# A nanobody against a DNA-binding transcriptional regulator, edit by edit

The starting design is a nanobody (VHH) that lies across a mostly helical face of a DNA-binding transcriptional regulator, using all three CDRs. Every structure and binding outcome here is a computer prediction, with no assay behind it. Numbering is sequential along each chain, not an antibody scheme.

Target: MELEKLPLEQRVEQMKHTRLRPKDAAALFRVTRQALYKWMKDPEMAFPRPQKVNKNYAFWIEYDLRTWAETKGIDLTGPTK

Starting binder: QVQLVESGGGVVQTGDSLMLSCTVSGHSLSELAAGWFRQTPRKQREFVAAINRFGTRTIYGNSVKGRFTVSRDNAKNMVYLRMNSLKPEDTAVYFCAVTVGVGTLESSEKYYDYWGQGTQVTVSS

In silico complex, binder last:
Amino acid sequence: MELEKLPLEQRVEQMKHTRLRPKDAAALFRVTRQALYKWMKDPEMAFPRPQKVNKNYAFWIEYDLRTWAETKGIDLTGPTK
Amino acid sequence: QVQLVESGGGVVQTGDSLMLSCTVSGHSLSELAAGWFRQTPRKQREFVAAINRFGTRTIYGNSVKGRFTVSRDNAKNMVYLRMNSLKPEDTAVYFCAVTVGVGTLESSEKYYDYWGQGTQVTVSS
């Protein structure tokens, strides 16, 4: 049983509106939250800054993180072991 | 709706070069990864090459590495495959395909959403 794919335009737009909290952002890259935090501090990585709603709520947009990965040549293909 | 049309195929000689083009309409190519596949009557469809949205990563099938180059021109909404040192075994129908896999680059045909109808390349001995 396979899920029906959304139209291309909707899938792109969905990524542009998907919010990733720190745990989910770290999972996207298959790293720990601690490793993600190190990337945020490293100027050579130029990792995107999160948007903050308040002190306790920060997120990234999935499309932006995936775009950043592509600019760095980081491959997100396949599951993490 | 997204449509892809391949062009540039034809009959060439062993050792020749050929450039295939893929025109994408109905969506901005700048948001898509692209790939090339090929099919002969006797074999399953074979992965040829893929390129991510920014051209920062390319991957190639083992049989074409070093001879083929995939590229893209997002302003023209076009994907290209330059084929050098062609051999009779490169004879096939060549297909371009696209996917929304932002941050990923896949060599399996199951990950590609939209496909062209193909262009024939025939390499004579």

The binder's CDR1 and parts of CDR3 cover the target helix carrying L8, R11, V12 and K16. CDR2 meets the target's Y63, T67, E70 and T71, while the middle of CDR3 follows the target loop from D75 to T77. Each mutant is built on the running best and compared with it.

## The target helix from L8 to K16

The first mutant combines E31D, F54L, V100L and Y114N, and its predicted affinity is an improvement over the starting design. In CDR1, the shorter D31 keeps the salt bridge to target K16 and adds a hydrogen bond to target Y63. In CDR3, L100 trades target L8 for M15 while still covering R11 and V12, and N114 only grazes the L8 that the tyrosine rested against. In CDR2, L54 gives up target T67 but gains a backbone hydrogen bond to E70. No single edit can take the credit, and all four carry forward.

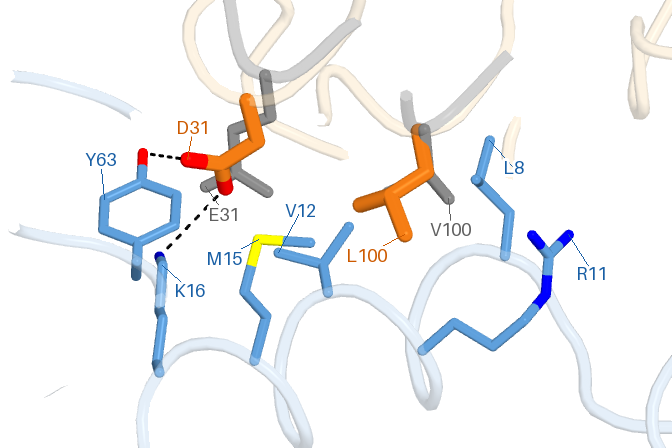
V100L and E31D near target R11, V12, M15, K16 and Y63, with old side chains gray, new ones orange and target residues blue. Dashes in these pictures mark polar contacts in a single prediction; a bond that most other predictions lack is treated as absent in the text.

Introducing D113W into CDR3 sharply lowers predicted affinity. The aspartate forms a salt bridge with target R11, whereas tryptophan merely lies against L8 and R11. The binder's G103 also loses its backbone hydrogen bond to target L76. Bulk is apparently a poor substitute for negative charge here.

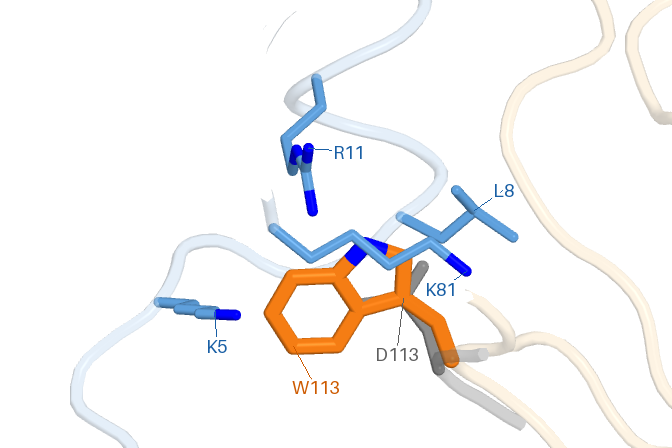
D113W with target K5, L8, R11 and K81.

## The target surface around E70

With R53W and L54F together in CDR2, the modelled hold on the target is far looser. Binder R53 had hydrogen bonded to target Y63 and T67 and paired with E70, which L54 also touches. The mutant has no reliable placement, so its new contacts are unknown. Since the starting design accommodates F54, suspicion falls on the bulky tryptophan, though it is not tested alone.

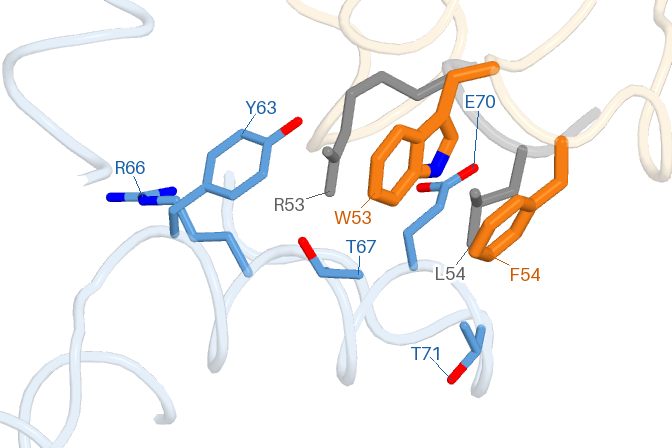
R53W and L54F with target Y63, R66, T67, E70 and T71.

The binder bearing G101S is expected to stick about as well as the running best. Both glycine and serine at this CDR3 position only brush target E70, so the hydroxyl seems to add little. G101 stays.

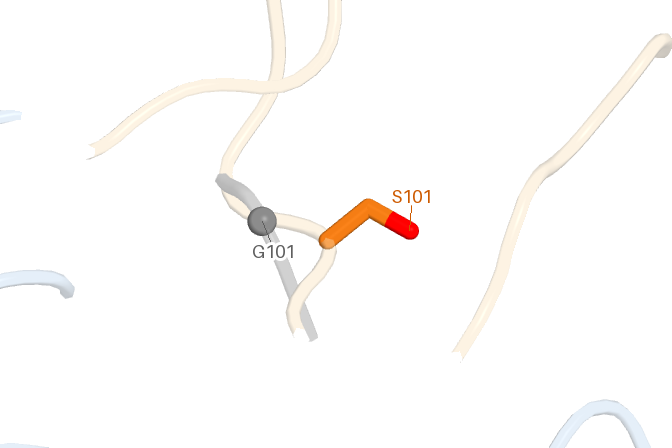
G101S, with no target residue close enough to draw.

For R53G, predicted affinity shows no real departure from the running best. Glycine gives up the hydrogen bonds to target Y63 and T67 and the salt bridge to E70, leaving a backbone hydrogen bond to E70. Arginine's contacts may barely repay the cost of ordering and desolvating its long side chain. R53 stays for now.

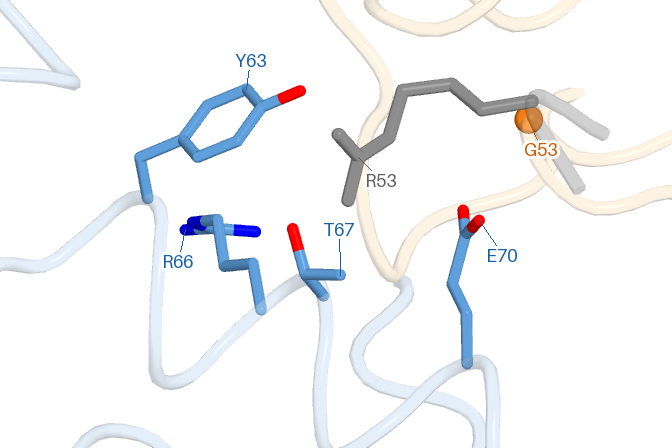
R53G with target Y63, R66, T67 and E70.

## CDR1 and CDR2 on either side of target Y63

Introducing D31L greatly lowers predicted affinity, and the mutant finds no dependable binding position. Leucine could in principle cover target V12, but it cannot replace aspartate's salt bridge to K16 or hydrogen bond to Y63. Those polar contacts look like an anchor.

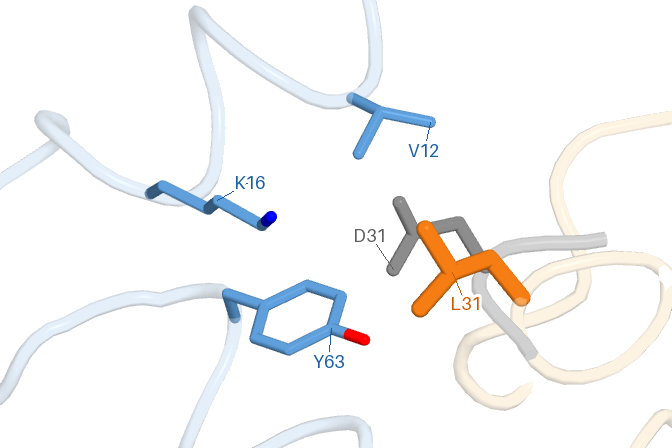
D31L with target V12, K16 and Y63.

The next mutant carries D31L, R53H, G101M and E106L, and its computed hold is much looser, with no trustworthy pose. It alters the binder's polar contacts at 31 and 53, plus two CDR3 positions that had little or no contact. D31L alone already causes a large drop, so we learn little about the others.

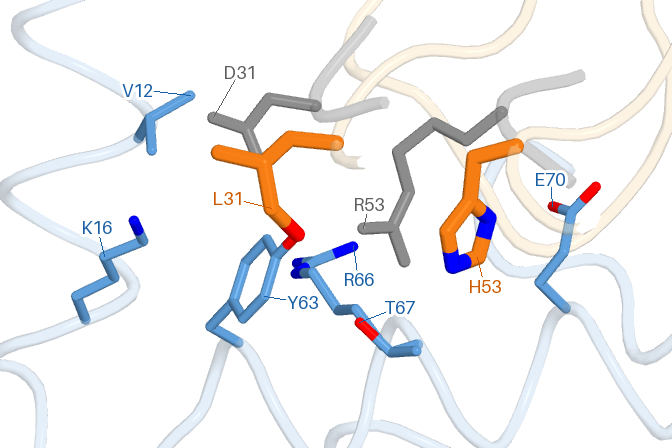
R53H and D31L with target V12, K16, Y63, R66, T67 and E70.

The binder bearing R53H and T56L is predicted to stick worse than the running best. H53 hydrogen bonds to target T67 and E70 but loses the Y63 bond and the salt bridge. L56 leans on target T71 in place of threonine's hydrogen bond to the E70 backbone, and binder L54 shifts from E70 and T71 toward T67. Because glycine is tolerated at 53, this CDR2 rearrangement is a likelier cause than the missing salt bridge.

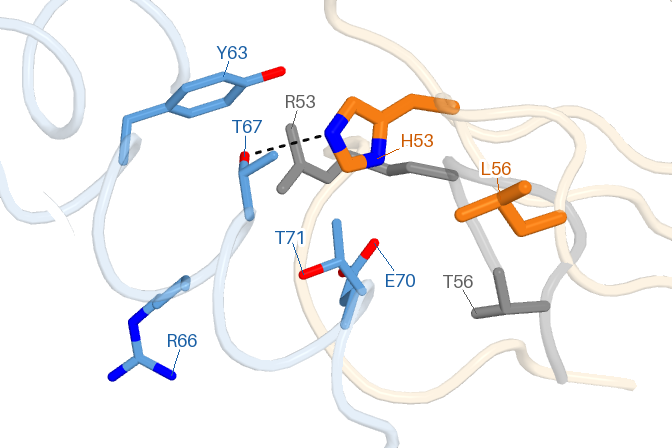
R53H and T56L with target Y63, R66, T67, E70 and T71.

For D31I, predicted affinity falls steeply from the running best. As with leucine, no convincing pose emerges, and the side chain cannot bond to target K16 or Y63. Two differently shaped hydrophobes faring alike suggests that the trouble is losing the carboxylate.

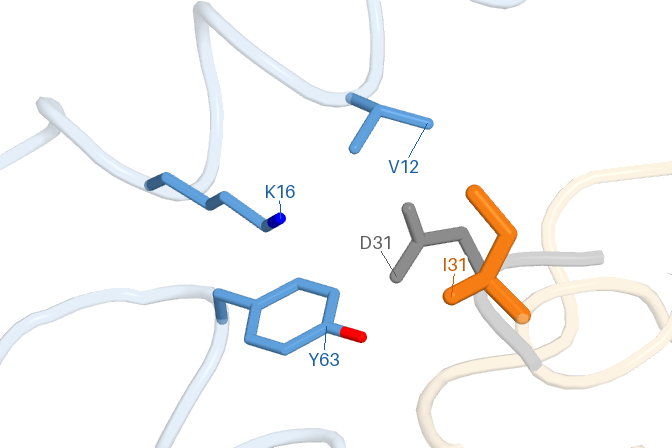
D31I with target V12, K16 and Y63.

Introducing L54V leaves predicted affinity about where it was. Valine still touches target E70 but loses T71 and the backbone hydrogen bond to E70. Binder T56 picks up T71 and R53 gains a backbone bond to E70, which may compensate. L54 stays.

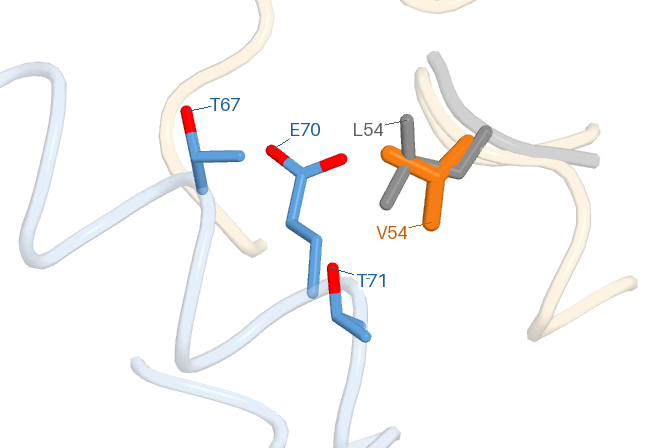
L54V with target T67, E70 and T71.

## CDR3 and its neighbouring loops

With G101R, the modelled hold is looser. Glycine only skims target E70, and arginine makes no lasting contact with the target at all. The contacts don't explain the decline, though since serine is tolerated, size or charge may matter.

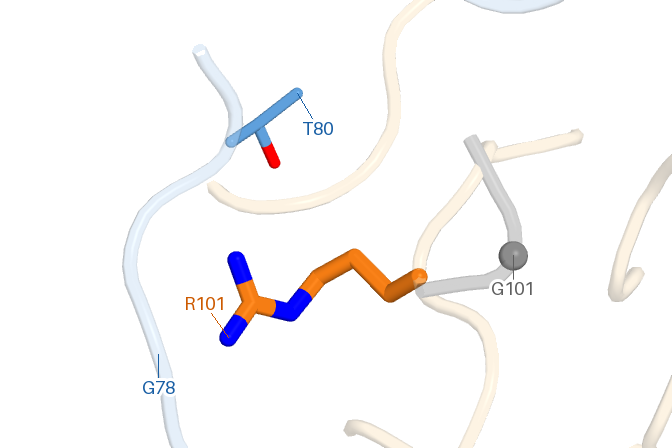
G101R with target G78 and T80.

The binder bearing S30T, L100V, G101N and G103V is expected to stick worse than the running best. T30, like serine, hardly reaches target Y63, while N101 now rests against it. V100 returns to target L8 at the expense of M15, which binder V102 also loses. V103 touches target A69, D75 and L76 but lacks glycine's backbone hydrogen bond to L76. The new side-chain contacts may not cover these losses, although the edits cannot be separated.

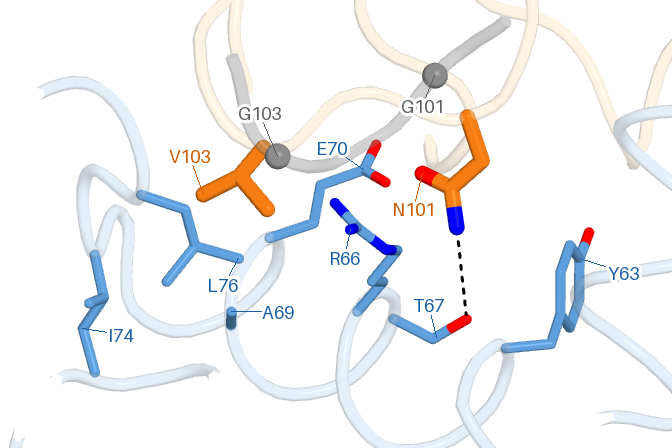
G103V and G101N with target residues including Y63, A69, E70 and L76.

For D31N, L32I, L54N and T99I together, predicted affinity declines a long way, and the placement is uncertain. Binder L32 had sat against target L8, T99 had grazed it, and L54 had covered E70 and T71. Asparagine at 31 lacks the charge for a salt bridge to target K16. That fits the earlier results there, but the other edits could also contribute.

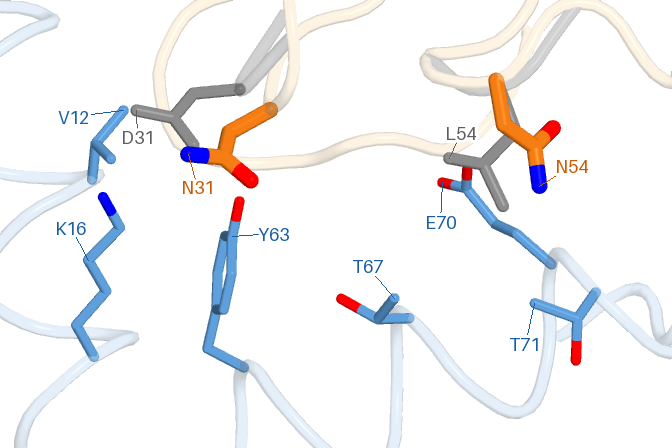
D31N and L54N laid onto the earlier design's pose, with target V12, K16, Y63, T67, E70 and T71.

Introducing S108D and Y111D raises predicted affinity. Neither CDR3 position keeps up a target contact, before or after, so direct interactions don't explain it. Binder L105 does regain the backbone hydrogen bond to target T77 that it had at the start, hinting at an effect on loop shape. Both edits carry forward.

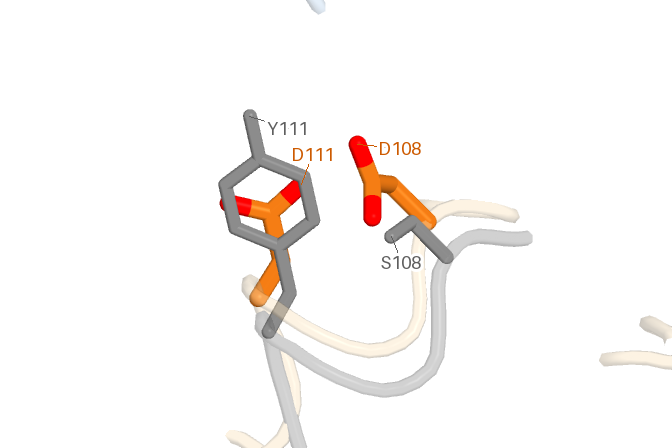
Y111D and S108D, with no target residue close enough to draw.

With L54I and L105I, the computed hold is neither tighter nor looser. I54 covers target E70 and T71 as leucine does, and I105 keeps the bond to target T77, which uses its backbone and plausibly survives a similar side chain. Both leucines stay.

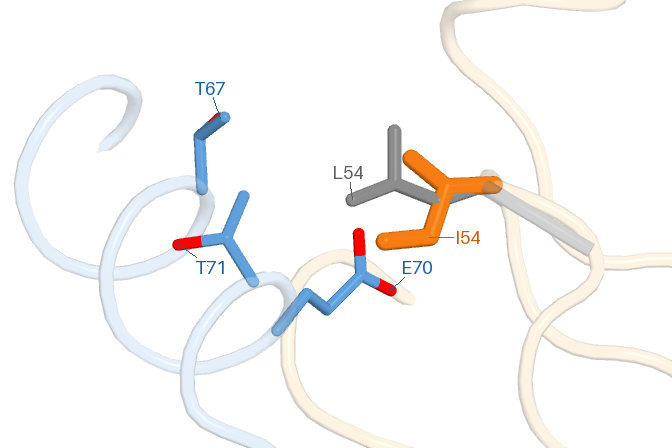
L54I with target T67, E70 and T71.

The binder bearing V102I is predicted to stick worse than the running best. Isoleucine keeps valine's contacts with target M15, Y63 and R66, including the backbone hydrogen bond to R66. However, binder R53 loses its bond to Y63. The extra carbon may crowd an already snug site.

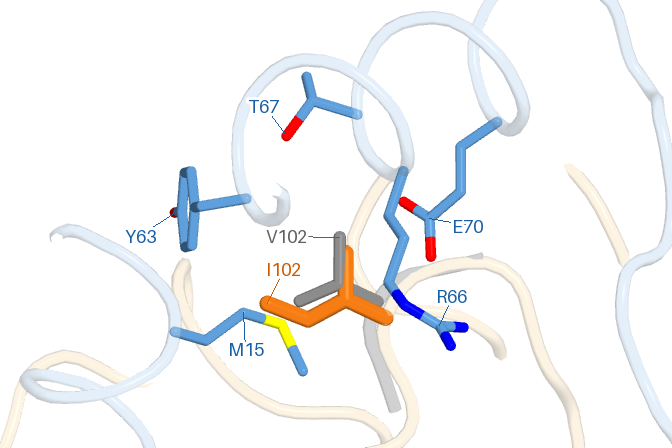
V102I with target M15, Y63, R66, T67 and E70.

## The target from Y63 to T77, and the flanking contacts

For R53K, predicted affinity improves on the running best. Lysine keeps the hydrogen bonds to target Y63 and T67 and now also lies against Y63, though the E70 salt bridge goes. Binder N52 settles against E70, while L54 gains contact with T67 and a backbone bond to E70. As with R53G, the salt bridge looks dispensable, and the slimmer lysine may let CDR2 seat more closely. The edit carries forward.

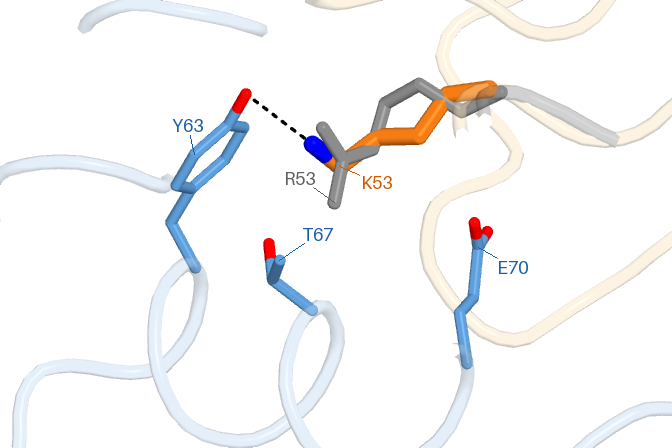
R53K with target Y63, T67 and E70.

Introducing L54Q and G103Q lowers predicted affinity. Q54 only grazes target T67, where leucine covered T67, E70 and T71. Q103 loses glycine's backbone hydrogen bonds to target E70 and L76, and the salt bridge from binder R57 to target D75 also disappears. Either edit could be loosening this side of the interface.

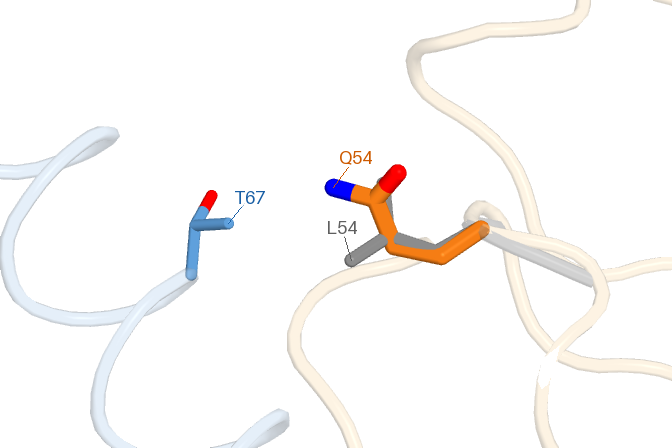
L54Q with target T67, the old binder laid onto the new pose.

With H27S, L100F, T104Y and D113E, the modelled hold is far looser, and no pose can be trusted. Binder H27 had touched target E9 and V12, L100 had covered R11, V12 and M15, and T104 had rested on L76 and T77. E113 keeps the charge that paired with target K5 and R11 but lengthens its reach. The two new aromatics may not fit, but no edit is isolated.

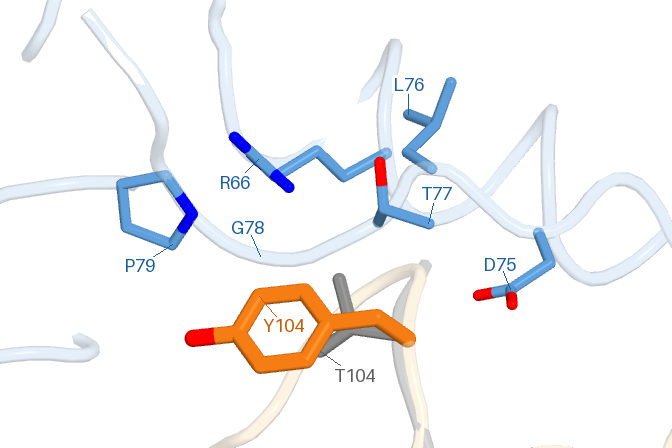
T104Y with target R66 and the stretch from D75 to P79.

## What this target wants from a binder

The best design overall carries E31D, R53K, F54L, V100L, S108D, Y111D and Y114N. It is predicted to bind far better than the start, with moderate confidence in the interface.

Final binder: QVQLVESGGGVVQTGDSLMLSCTVSGHSLSDLAAGWFRQTPRKQREFVAAINKLGTRTIYGNSVKGRFTVSRDNAKNMVYLRMNSLKPEDTAVYFCAVTLGVGTLESDEKDYDNWGQGTQVTVSS

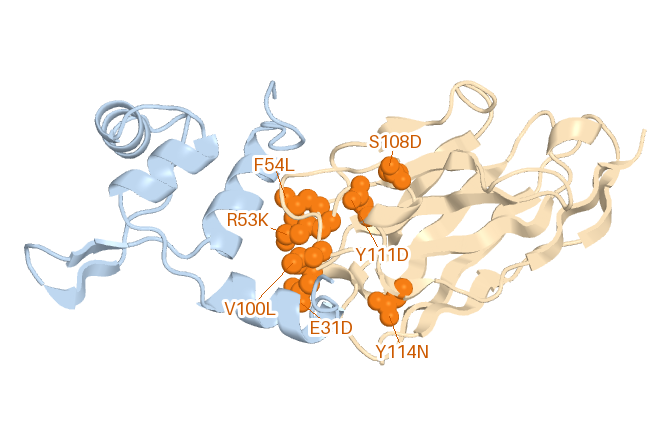
The final complex, with the target pale blue, the binder pale orange and side chains that differ from the start as orange spheres.

The predictions favor acidic binder residues facing the target's basic ones: D31 at K16, and D113 at K5 and R11. Between them, they favor modest aliphatic side chains, with binder L100 over target V12 and M15, and V102 against M15, Y63 and R66. In CDR2 they prefer lysine at 53, bonding to target Y63 and T67, and accept leucine, isoleucine or valine at 54. In CDR3 they favor keeping G103, whose backbone bonds to target L76, although its replacements were never tested alone. They also favor the aspartate pair at 108 and 111, away from direct contact.

On the same predictions, avoid hydrophobes at binder position 31, tryptophan at 113, arginine at 101 and even the small step up to isoleucine at 102.